# Tuning a two-helix minibinder against a DjlA N-terminal domain

The target was a co-chaperone DjlA N-terminal domain-containing protein from Gammaproteobacteria.

Target sequence: MLSKLKTLFQSYVDASVTSDNQNTLPENLIAAILMIEVMKSDHHLDAREEQELLAVLIKTFGLDEAAAADLHELAINKAEESTSLFEFTAQINAQFNDEAKLSLIKNMWRIAFADGEIDRYEDSVIRQVSELIYVSHSDFIRMKIQARDLS

Starting binder: QSKKEIFEEEKKSLFRMLRKALRFFSEQLEEAKNNPEERQQIQLGALFFLSLFSALYKEIKKRAQQ

Folding the sequences together gives this model.
Amino acid sequence: MLSKLKTLFQSYVDASVTSDNQNTLPENLIAAILMIEVMKSDHHLDAREEQELLAVLIKTFGLDEAAAADLHELAINKAEESTSLFEFTAQINAQFNDEAKLSLIKNMWRIAFADGEIDRYEDSVIRQVSELIYVSHSDFIRMKIQARDLS
Amino acid sequence: QSKKEIFEEEKKSLFRMLRKALRFFSEQLEEAKNNPEERQQIQLGALFFLSLFSALYKEIKKRAQQ
Repeated sequence: MLSKLKTLFQSYVDASVTSDNQNTLPENLIAAILMIEVMKSDHHLDAREEQELLAVLIKTFGLDEAAAADLHELAINKAEESTSLFEFTAQINAQFNDEAKLSLIKNMWRIAFADGEIDRYEDSVIRQVSELIYVSHSDFIRMKIQARDLS
Repeated sequence: QSKKEIFEEEKKSLFRMLRKALRFFSEQLEEAKNNPEERQQIQLGALFFLSLFSALYKEIKKRAQQ
């Protein structure tokens, strides 16, 4: 799974040159669109918010509207193929050095602080990821402080 | 009862984090609109973070079903 993800990351680095064939869109975009559909169907997301999130995905990955519609249809029909949290963090442990792990945790904190406040679940998630990739509690706190000071 | 409430709270928070992350990366891309190398790094970070969110959603869904 991570070797496939690394291949997809490399593909996205080169995407502006080689993105003629939209049938090769990555599993993580499919999963993100599935999450948006779940939010919409559960009434946690209104039509304006859905369009805003889809527009960000389109802009972030250079998709056109036809590609986004095709990806949406594929996501609705796709079986559960997403990576588990355990598999994701196991690949982080296999391939990330300590500096990269700390940068990951710091970036999670930066995103959590983006609107000024973090909730209890956000803190819990960053803690859970930190534990699974063997970042010490002292480093977990240090990255939180550094990210908060930048915000 | 408690599990259902916990799942709904975790799901709401996860989607809030997703919204924050996408807005964060959108702002970074706008600031870097004249720097192709920086934009590629931001896109790679966004891809990584979307993978994490997918894994987190799977985890909370799994816990709610136990």

The 66-residue binder laid two helices across a mostly helical surface. On helix 1, F15 rested against target M35, V38 and M39, while R16 and K20 formed salt bridges in the acidic patch of target D115, D119 and E122. On helix 2, F48, F49 and L52 covered a hydrophobic area including target F88, L104 and M108.

All structures and outcomes here were computed, with nothing measured in a lab. Each trial made substitutions in the binder and compared the variant with the parent, the best design up to that point.

## Trial 1: M17F/K62E

M17 on helix 1 touched target E122, and K62 on helix 2 had no steady partner. The modelled interface came out more stable, and both substitutions were kept. F17 reached target I111, A112 and I126 as well as E122, while E62 stayed free. The ring probably filled this largely nonpolar site better, though it was not tested alone.

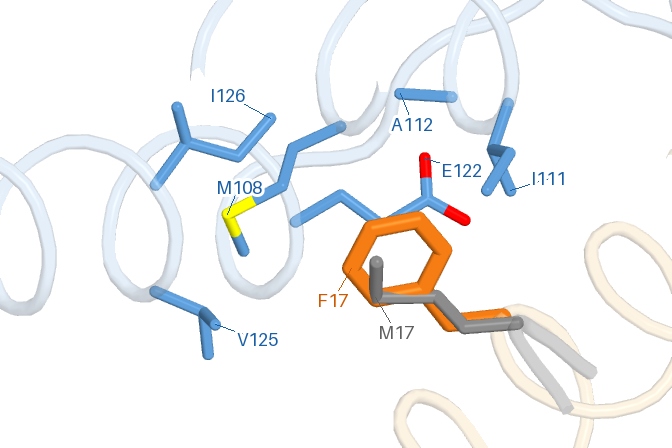
M17F near target I111, A112, E122 and I126, with the old side chain gray, the new one orange and target residues blue. The close-ups each come from a single predicted structure, whose polar contacts are dashed; only those that persist from model to model count as bonds in the text.

## Trial 2: E10L/S54I

E10 lay against target Y121, and S54 on helix 2 against target M35. The pair seemed not to matter for predicted binding, so the parent stayed. L10 still met Y121, and I54 added target A31 and A32. Losses elsewhere, including binder F49's contact with target M108, may have offset the extra packing.

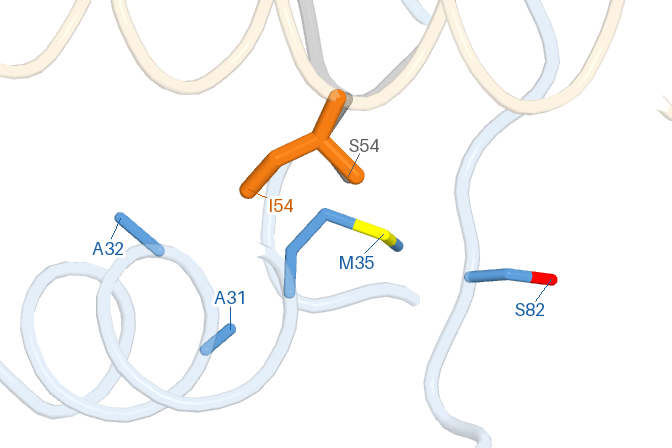
S54I beside target A31, A32 and M35.

## Trial 3: S13G/Q43L/S54Y

S13 hydrogen-bonded to target D119, Q43 bonded to the backbone of target T60, and S54 touched target M35. Compared with the parent, the variant gained predicted affinity, and all three substitutions were carried forward. G13 and L43 gave up those bonds, but L43 settled against target V56, L57 and T60, and Y54 spread over target A31, L34, M35 and S82. Broader hydrophobic coverage plausibly outweighed the lost polar contacts.

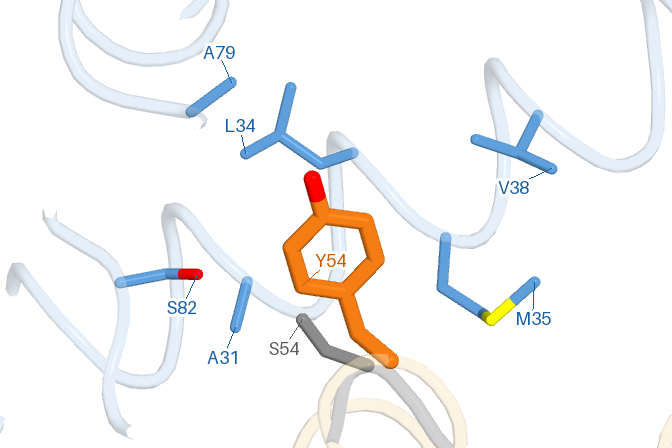
S54Y among target A31, L34, M35 and S82.

## Trial 4: L18A/L56I

L18 on helix 1 touched target M35 and M39, and L56 on helix 2 touched target L85 and V125. Computed binding went up, making this the new parent. A18 kept only M39 and I56 only L85, so their own contacts do not explain the gain. The helices may have seated differently, since binder L14 regained target M35 and binder E9 bonded to target Y121.

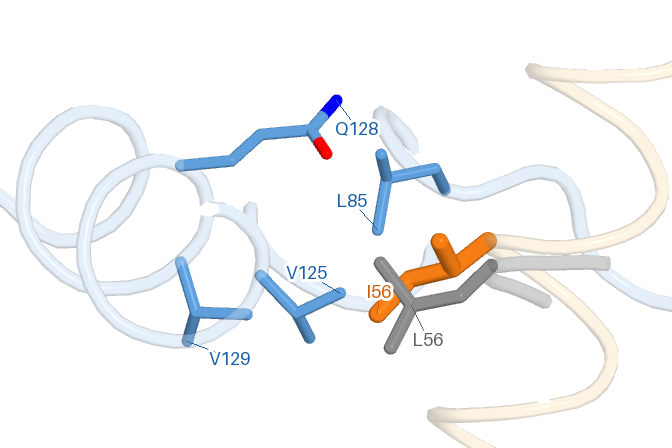
L56I near target L85 and V125.

## Trial 5: F17H/F25L

F17 by now sat among target M108, I111, A112, E122, V125 and I126, while F25 leaned on I111. The variant was expected to bind far more weakly than the parent and was dropped. It could not be placed reliably on the target. Polar histidine may suit this greasy pocket poorly, although shrinking F25 could also have contributed.

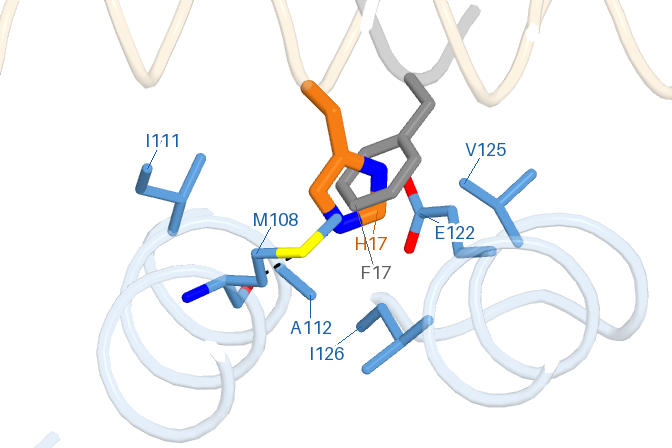
F17H with target M108, I111, V125 and I126.

## Trial 6: L44E/G45A

On helix 2, L44 grazed target L25 and G45 grazed target F9. The modelled interface was about as stable as before, and the parent was retained. E44 had no lasting contact, while the methyl group of A45 met F9. Both positions appeared peripheral.

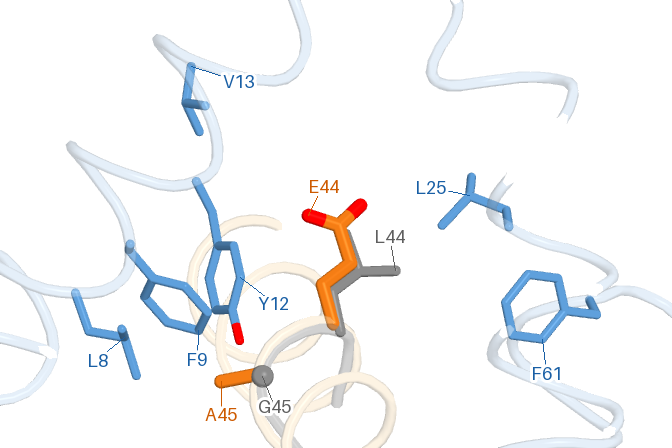
L44E and G45A near target F9 and L25.

## Trial 7: L22Y/E38L

L22 on helix 1 lightly brushed target M39, L45 and L53, and E38 on helix 2 had no steady partner. The pair seemed to hurt predicted binding severely and was rejected. Neither new side chain held a contact. The binder shifted, and its K11 and L14 lost their packing against target D42 and M35. Tyrosine may have fitted poorly in leucine's place.

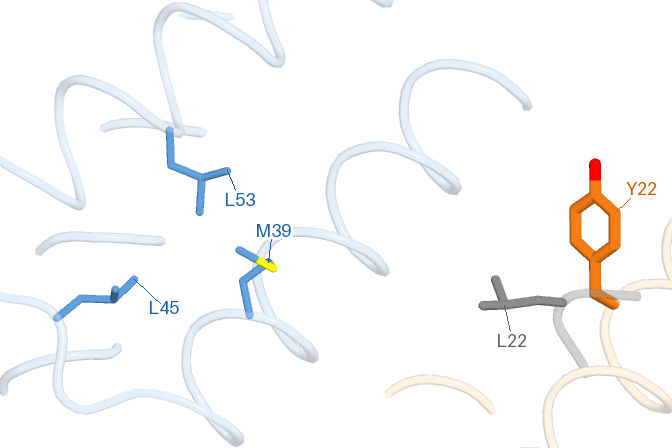
L22Y near target M39, L45 and L53.

## Trial 8: A21W/L22V

A21 rested on target I111, and L22 made its light contacts with target M39, L45 and L53. Relative to the parent, which stayed, the variant showed a large loss of predicted affinity. W21 still met I111 and V22 touched L45 and L53, but binder R23 lost its salt bridge to target E49. Crowding by tryptophan or valine's weaker helix preference could have been responsible; the contacts leave this unresolved.

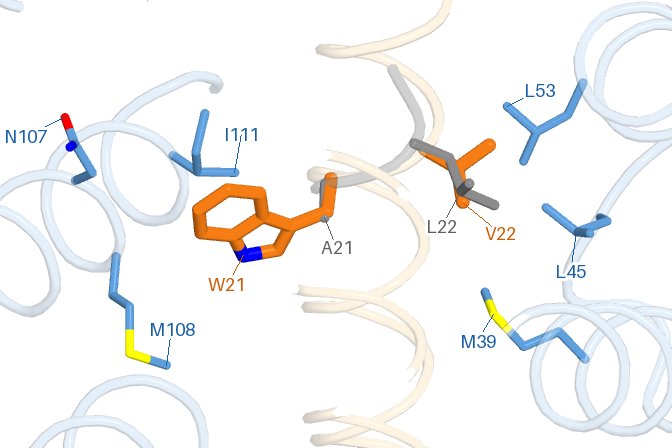
A21W and L22V with target L45, L53 and I111.

## Trial 9: K12A/E38L

K12 only skimmed target H44, and E38 had no regular contact. Computed binding was flat, so neither substitution was kept. A12 skimmed H44 too, and L38 remained free. Since E38L was tolerated here, L22Y was the likelier cause of the loss in trial 7.

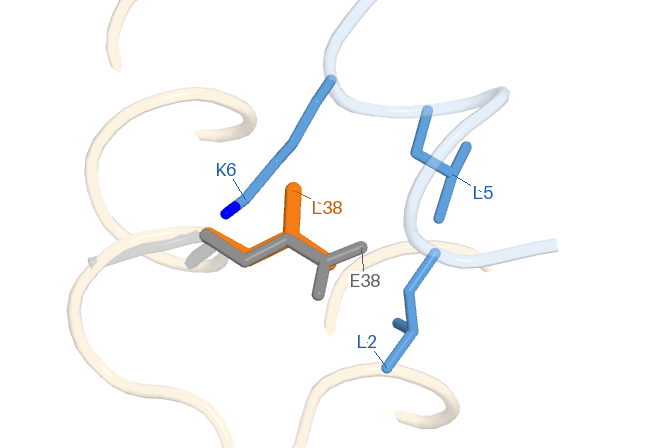
E38L with target L2, L5 and K6.

## Trial 10: F49M/Y54S/E59D

On helix 2, F49 touched target L104, N107, M108 and I111, Y54 covered target A31, L34, M35 and S82, and E59 lay against target L85 and F86. The variant was expected to fall short of the parent in binding and was set aside. M49 lost N107, D59 traded F86 for a hydrogen bond to target Q128, and S54 kept almost no contact. The binder moved, perhaps because the tyrosine no longer braced it.

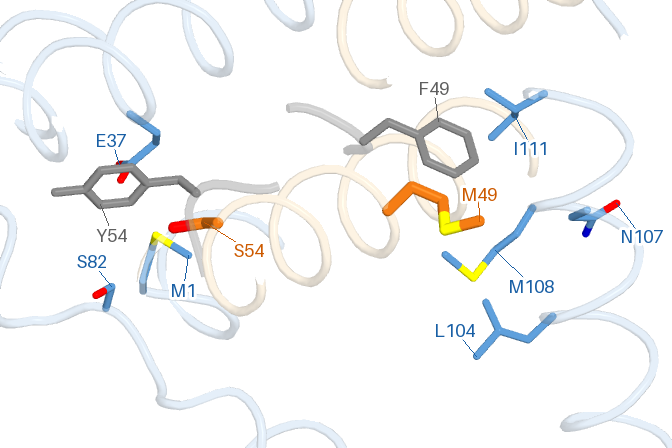
F49M and Y54S with target S82, L104, M108 and I111.

## Trial 11: E38A/F49M

E38 had no stable partner, while F49 occupied the patch around target L104, M108 and I111. The interface was predicted to be about as stable as the parent's, and the parent stood. A38 made no steady contact, and M49 held M108 and I111. A flexible hydrophobic chain apparently sufficed here, pointing to Y54S or E59D for the loss in trial 10.

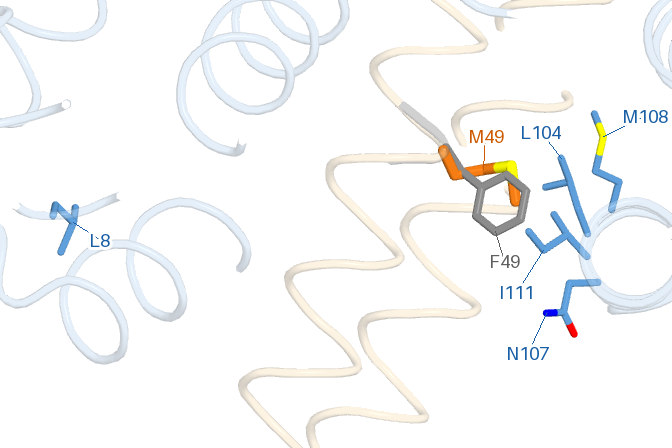
F49M near target L104, M108 and I111.

## Trial 12: F49R/L52A

F49 and L52 both touched target M108, with L52 also reaching target F88 and V129. These substitutions appeared to damage predicted binding badly and were discarded. No dependable binding arrangement emerged. Burying arginine's charge and leaving a cavity at position 52 were both plausible costs.

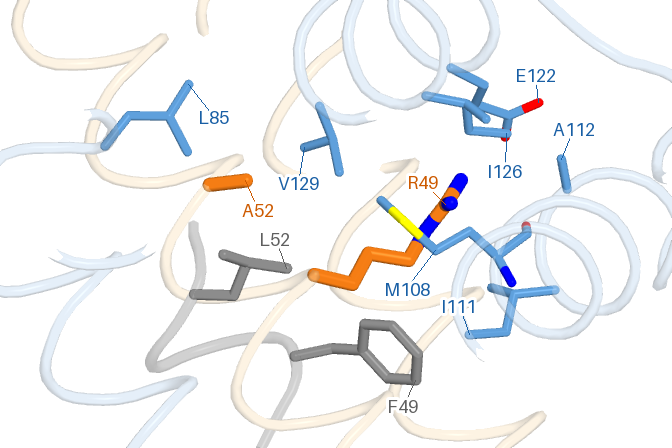
F49R and L52A with target M108, I111 and V129.

## Trial 13: L22D/Y57F

L22 sat at the edge of target M39, L45 and L53, and Y57 on helix 2 touched target V38. Predicted affinity was far below that of the parent, which remained in place. F57 kept V38, but D22 found no partner and the binder shifted. Aspartate suits neither helices nor nonpolar surroundings. With tyrosine, valine and aspartate all accompanying large losses, leucine's particular shape may have mattered, perhaps for the binder's own fold.

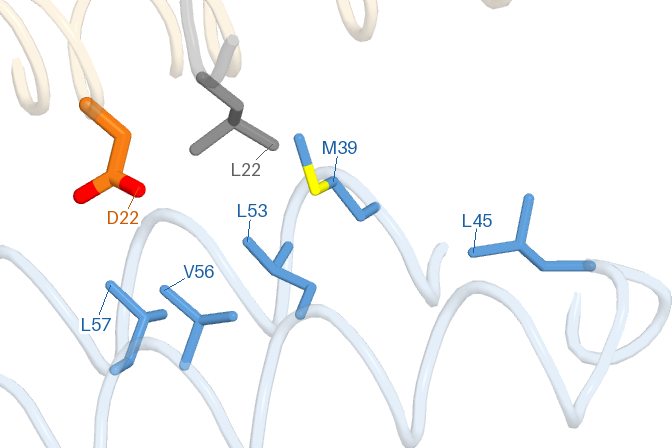
L22D near target M39, L45 and L53.

## Trial 14: L47I/Y54S

L47 on helix 2 touched target L29 and F61, and Y54 lay across target A31, L34, M35 and S82. Computed binding went down, and the variant was not kept. The binder repositioned, with I47 meeting target F9 and S54 making no steady contact. This second loss involving Y54S supported a role for the ring, although L47I may have shared the cost.

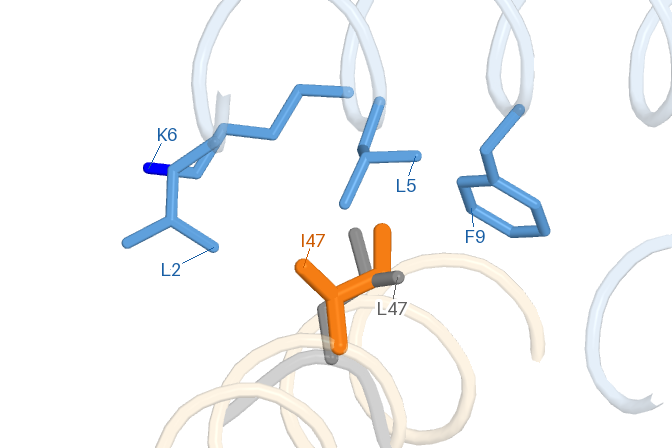
L47I with target L2, L5, K6 and F9, the parent overlaid on the variant's pose.

## Trial 15: K11R/E38D

K11 on helix 1 formed a salt bridge with target D42, and E38 was unpaired. The variant was expected to bind about as well as the parent and did not replace it. R11 only brushed D42, and D38 stayed free. The bridge apparently contributed little.

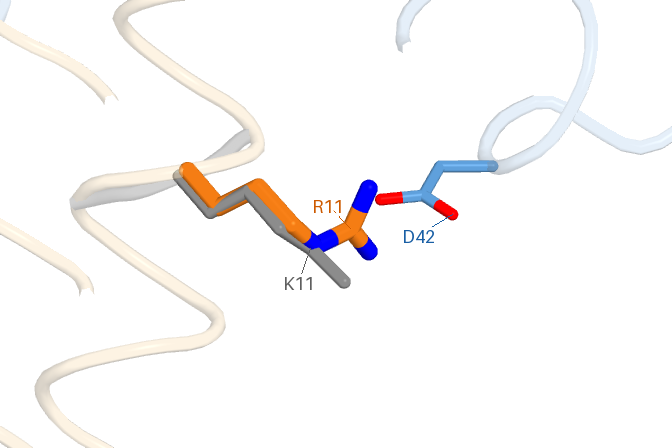
K11R beside target D42.

## Trial 16: R16S/E38Q

R16 formed a salt bridge with target D119, while E38 lacked a partner. The modelled interface was about equally stable, leaving the parent unchanged. S16 merely grazed target E122, and Q38 held no contact. This bridge also looked dispensable, possibly because binder K20 still engaged the acidic patch.

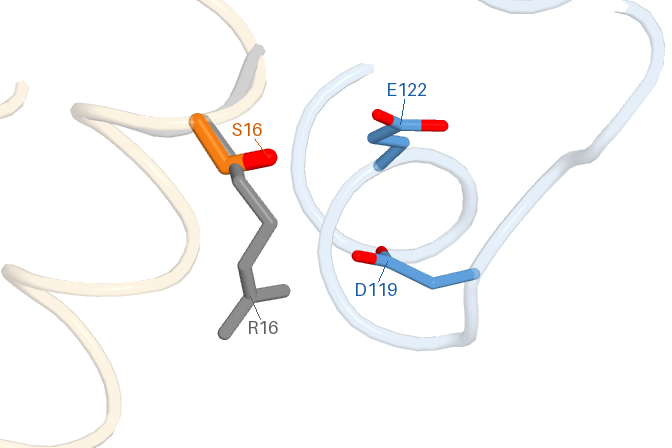
R16S near target D119 and E122.

## Trial 17: R19Y/A55M

R19 touched target M39 and H44, bonded to the H44 backbone and formed a salt bridge with target E49. A55 on helix 2 touched target L85. The pair seemed to hurt predicted binding and was dropped. Y19 kept only M39, whereas M55 added target T83, S84 and F88. Losing arginine's polar network may have outweighed that packing, or methionine may have crowded the site.

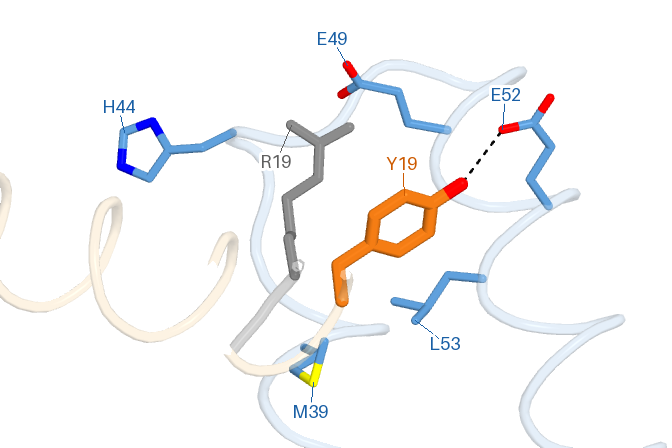
R19Y with target M39, H44 and E49.

## Trial 18: K12R/F17K/L50F

K12 brushed target H44, F17 filled the pocket around target I111, V125 and I126, and L50 on helix 2 touched target A32 and I36. Against the parent, the variant lost much of its predicted affinity and was rejected. Its position on the target was uncertain. As with histidine, a polar residue at 17 was a likely liability, though the bulkier F50 could also have interfered.

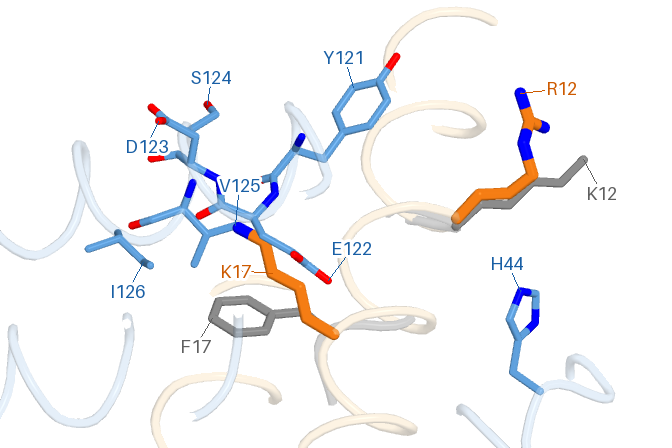
F17K and K12R with target H44, E122, V125 and I126, the variant overlaid on the parent's pose.

## Trial 19: F48E/F49N

F48 nestled among target F88, I92, F96 and L104, and F49 covered target L104, N107, M108 and I111. Computed binding fell sharply, and the parent was kept. E48 retained only F96, and N49 only I111. Smaller, polar side chains probably left this hydrophobic surface poorly covered.

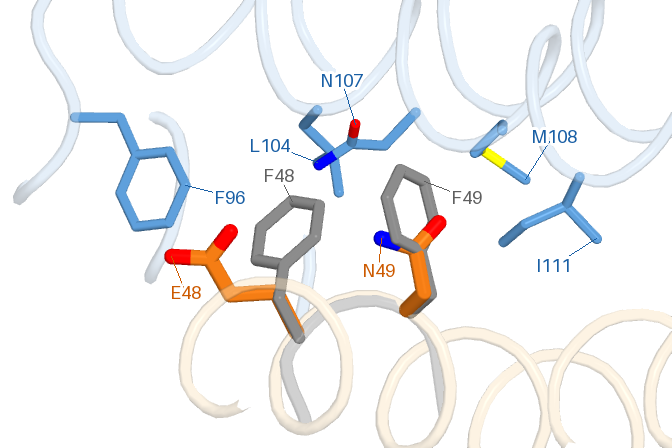
F48E and F49N with target F96, L104 and I111, the parent overlaid on the variant's pose.

## The final design

The best design came from trial 4 and carried S13G/M17F/L18A/Q43L/S54Y/L56I/K62E. It was predicted to bind far better than the starting design, with a confidently modelled interface.

Final binder: QSKKEIFEEEKKGLFRFARKALRFFSEQLEEAKNNPEERQQILLGALFFLSLFYAIYKEIKERAQQ

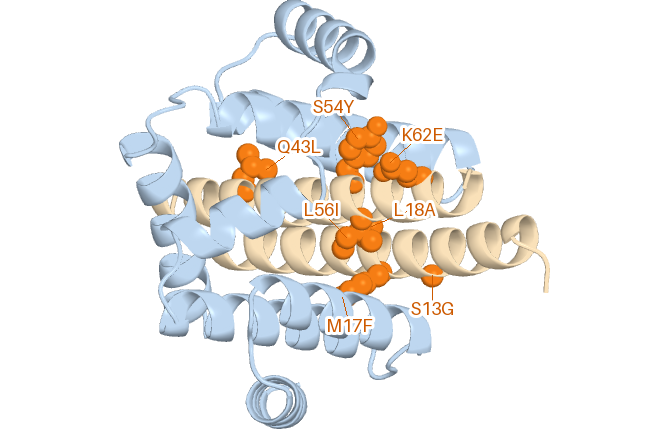
The final complex, with the target pale blue, the binder pale orange and side chains that differ from the start as orange spheres.

## What this target wants from a binder

The predictions favored hydrophobic coverage from both helices, although substitutions came in groups and individual credit remains an inference. The main binder positions were F17 in the pocket at target I111, V125 and I126; F48, F49 and L52 over target F88, L104 and M108; and Y54 across target A31, L34 and M35. Aromatic rings suited 17, 48 and 54, while 49 also accepted methionine. Leucine at 43, alanine at 18 and isoleucine at 56 belonged to favored combinations.

Among charged binder residues, R19 near target E49 looked worth keeping, and K20 paired with target D115 and E122 but was never varied. The salt bridges from 11 and 16 seemed optional, and position 38 tolerated varied side chains.

The predictions argued against polar or charged residues at binder positions 17, 48 and 49, against serine in place of Y54, and against replacing L22, however slight its contacts looked.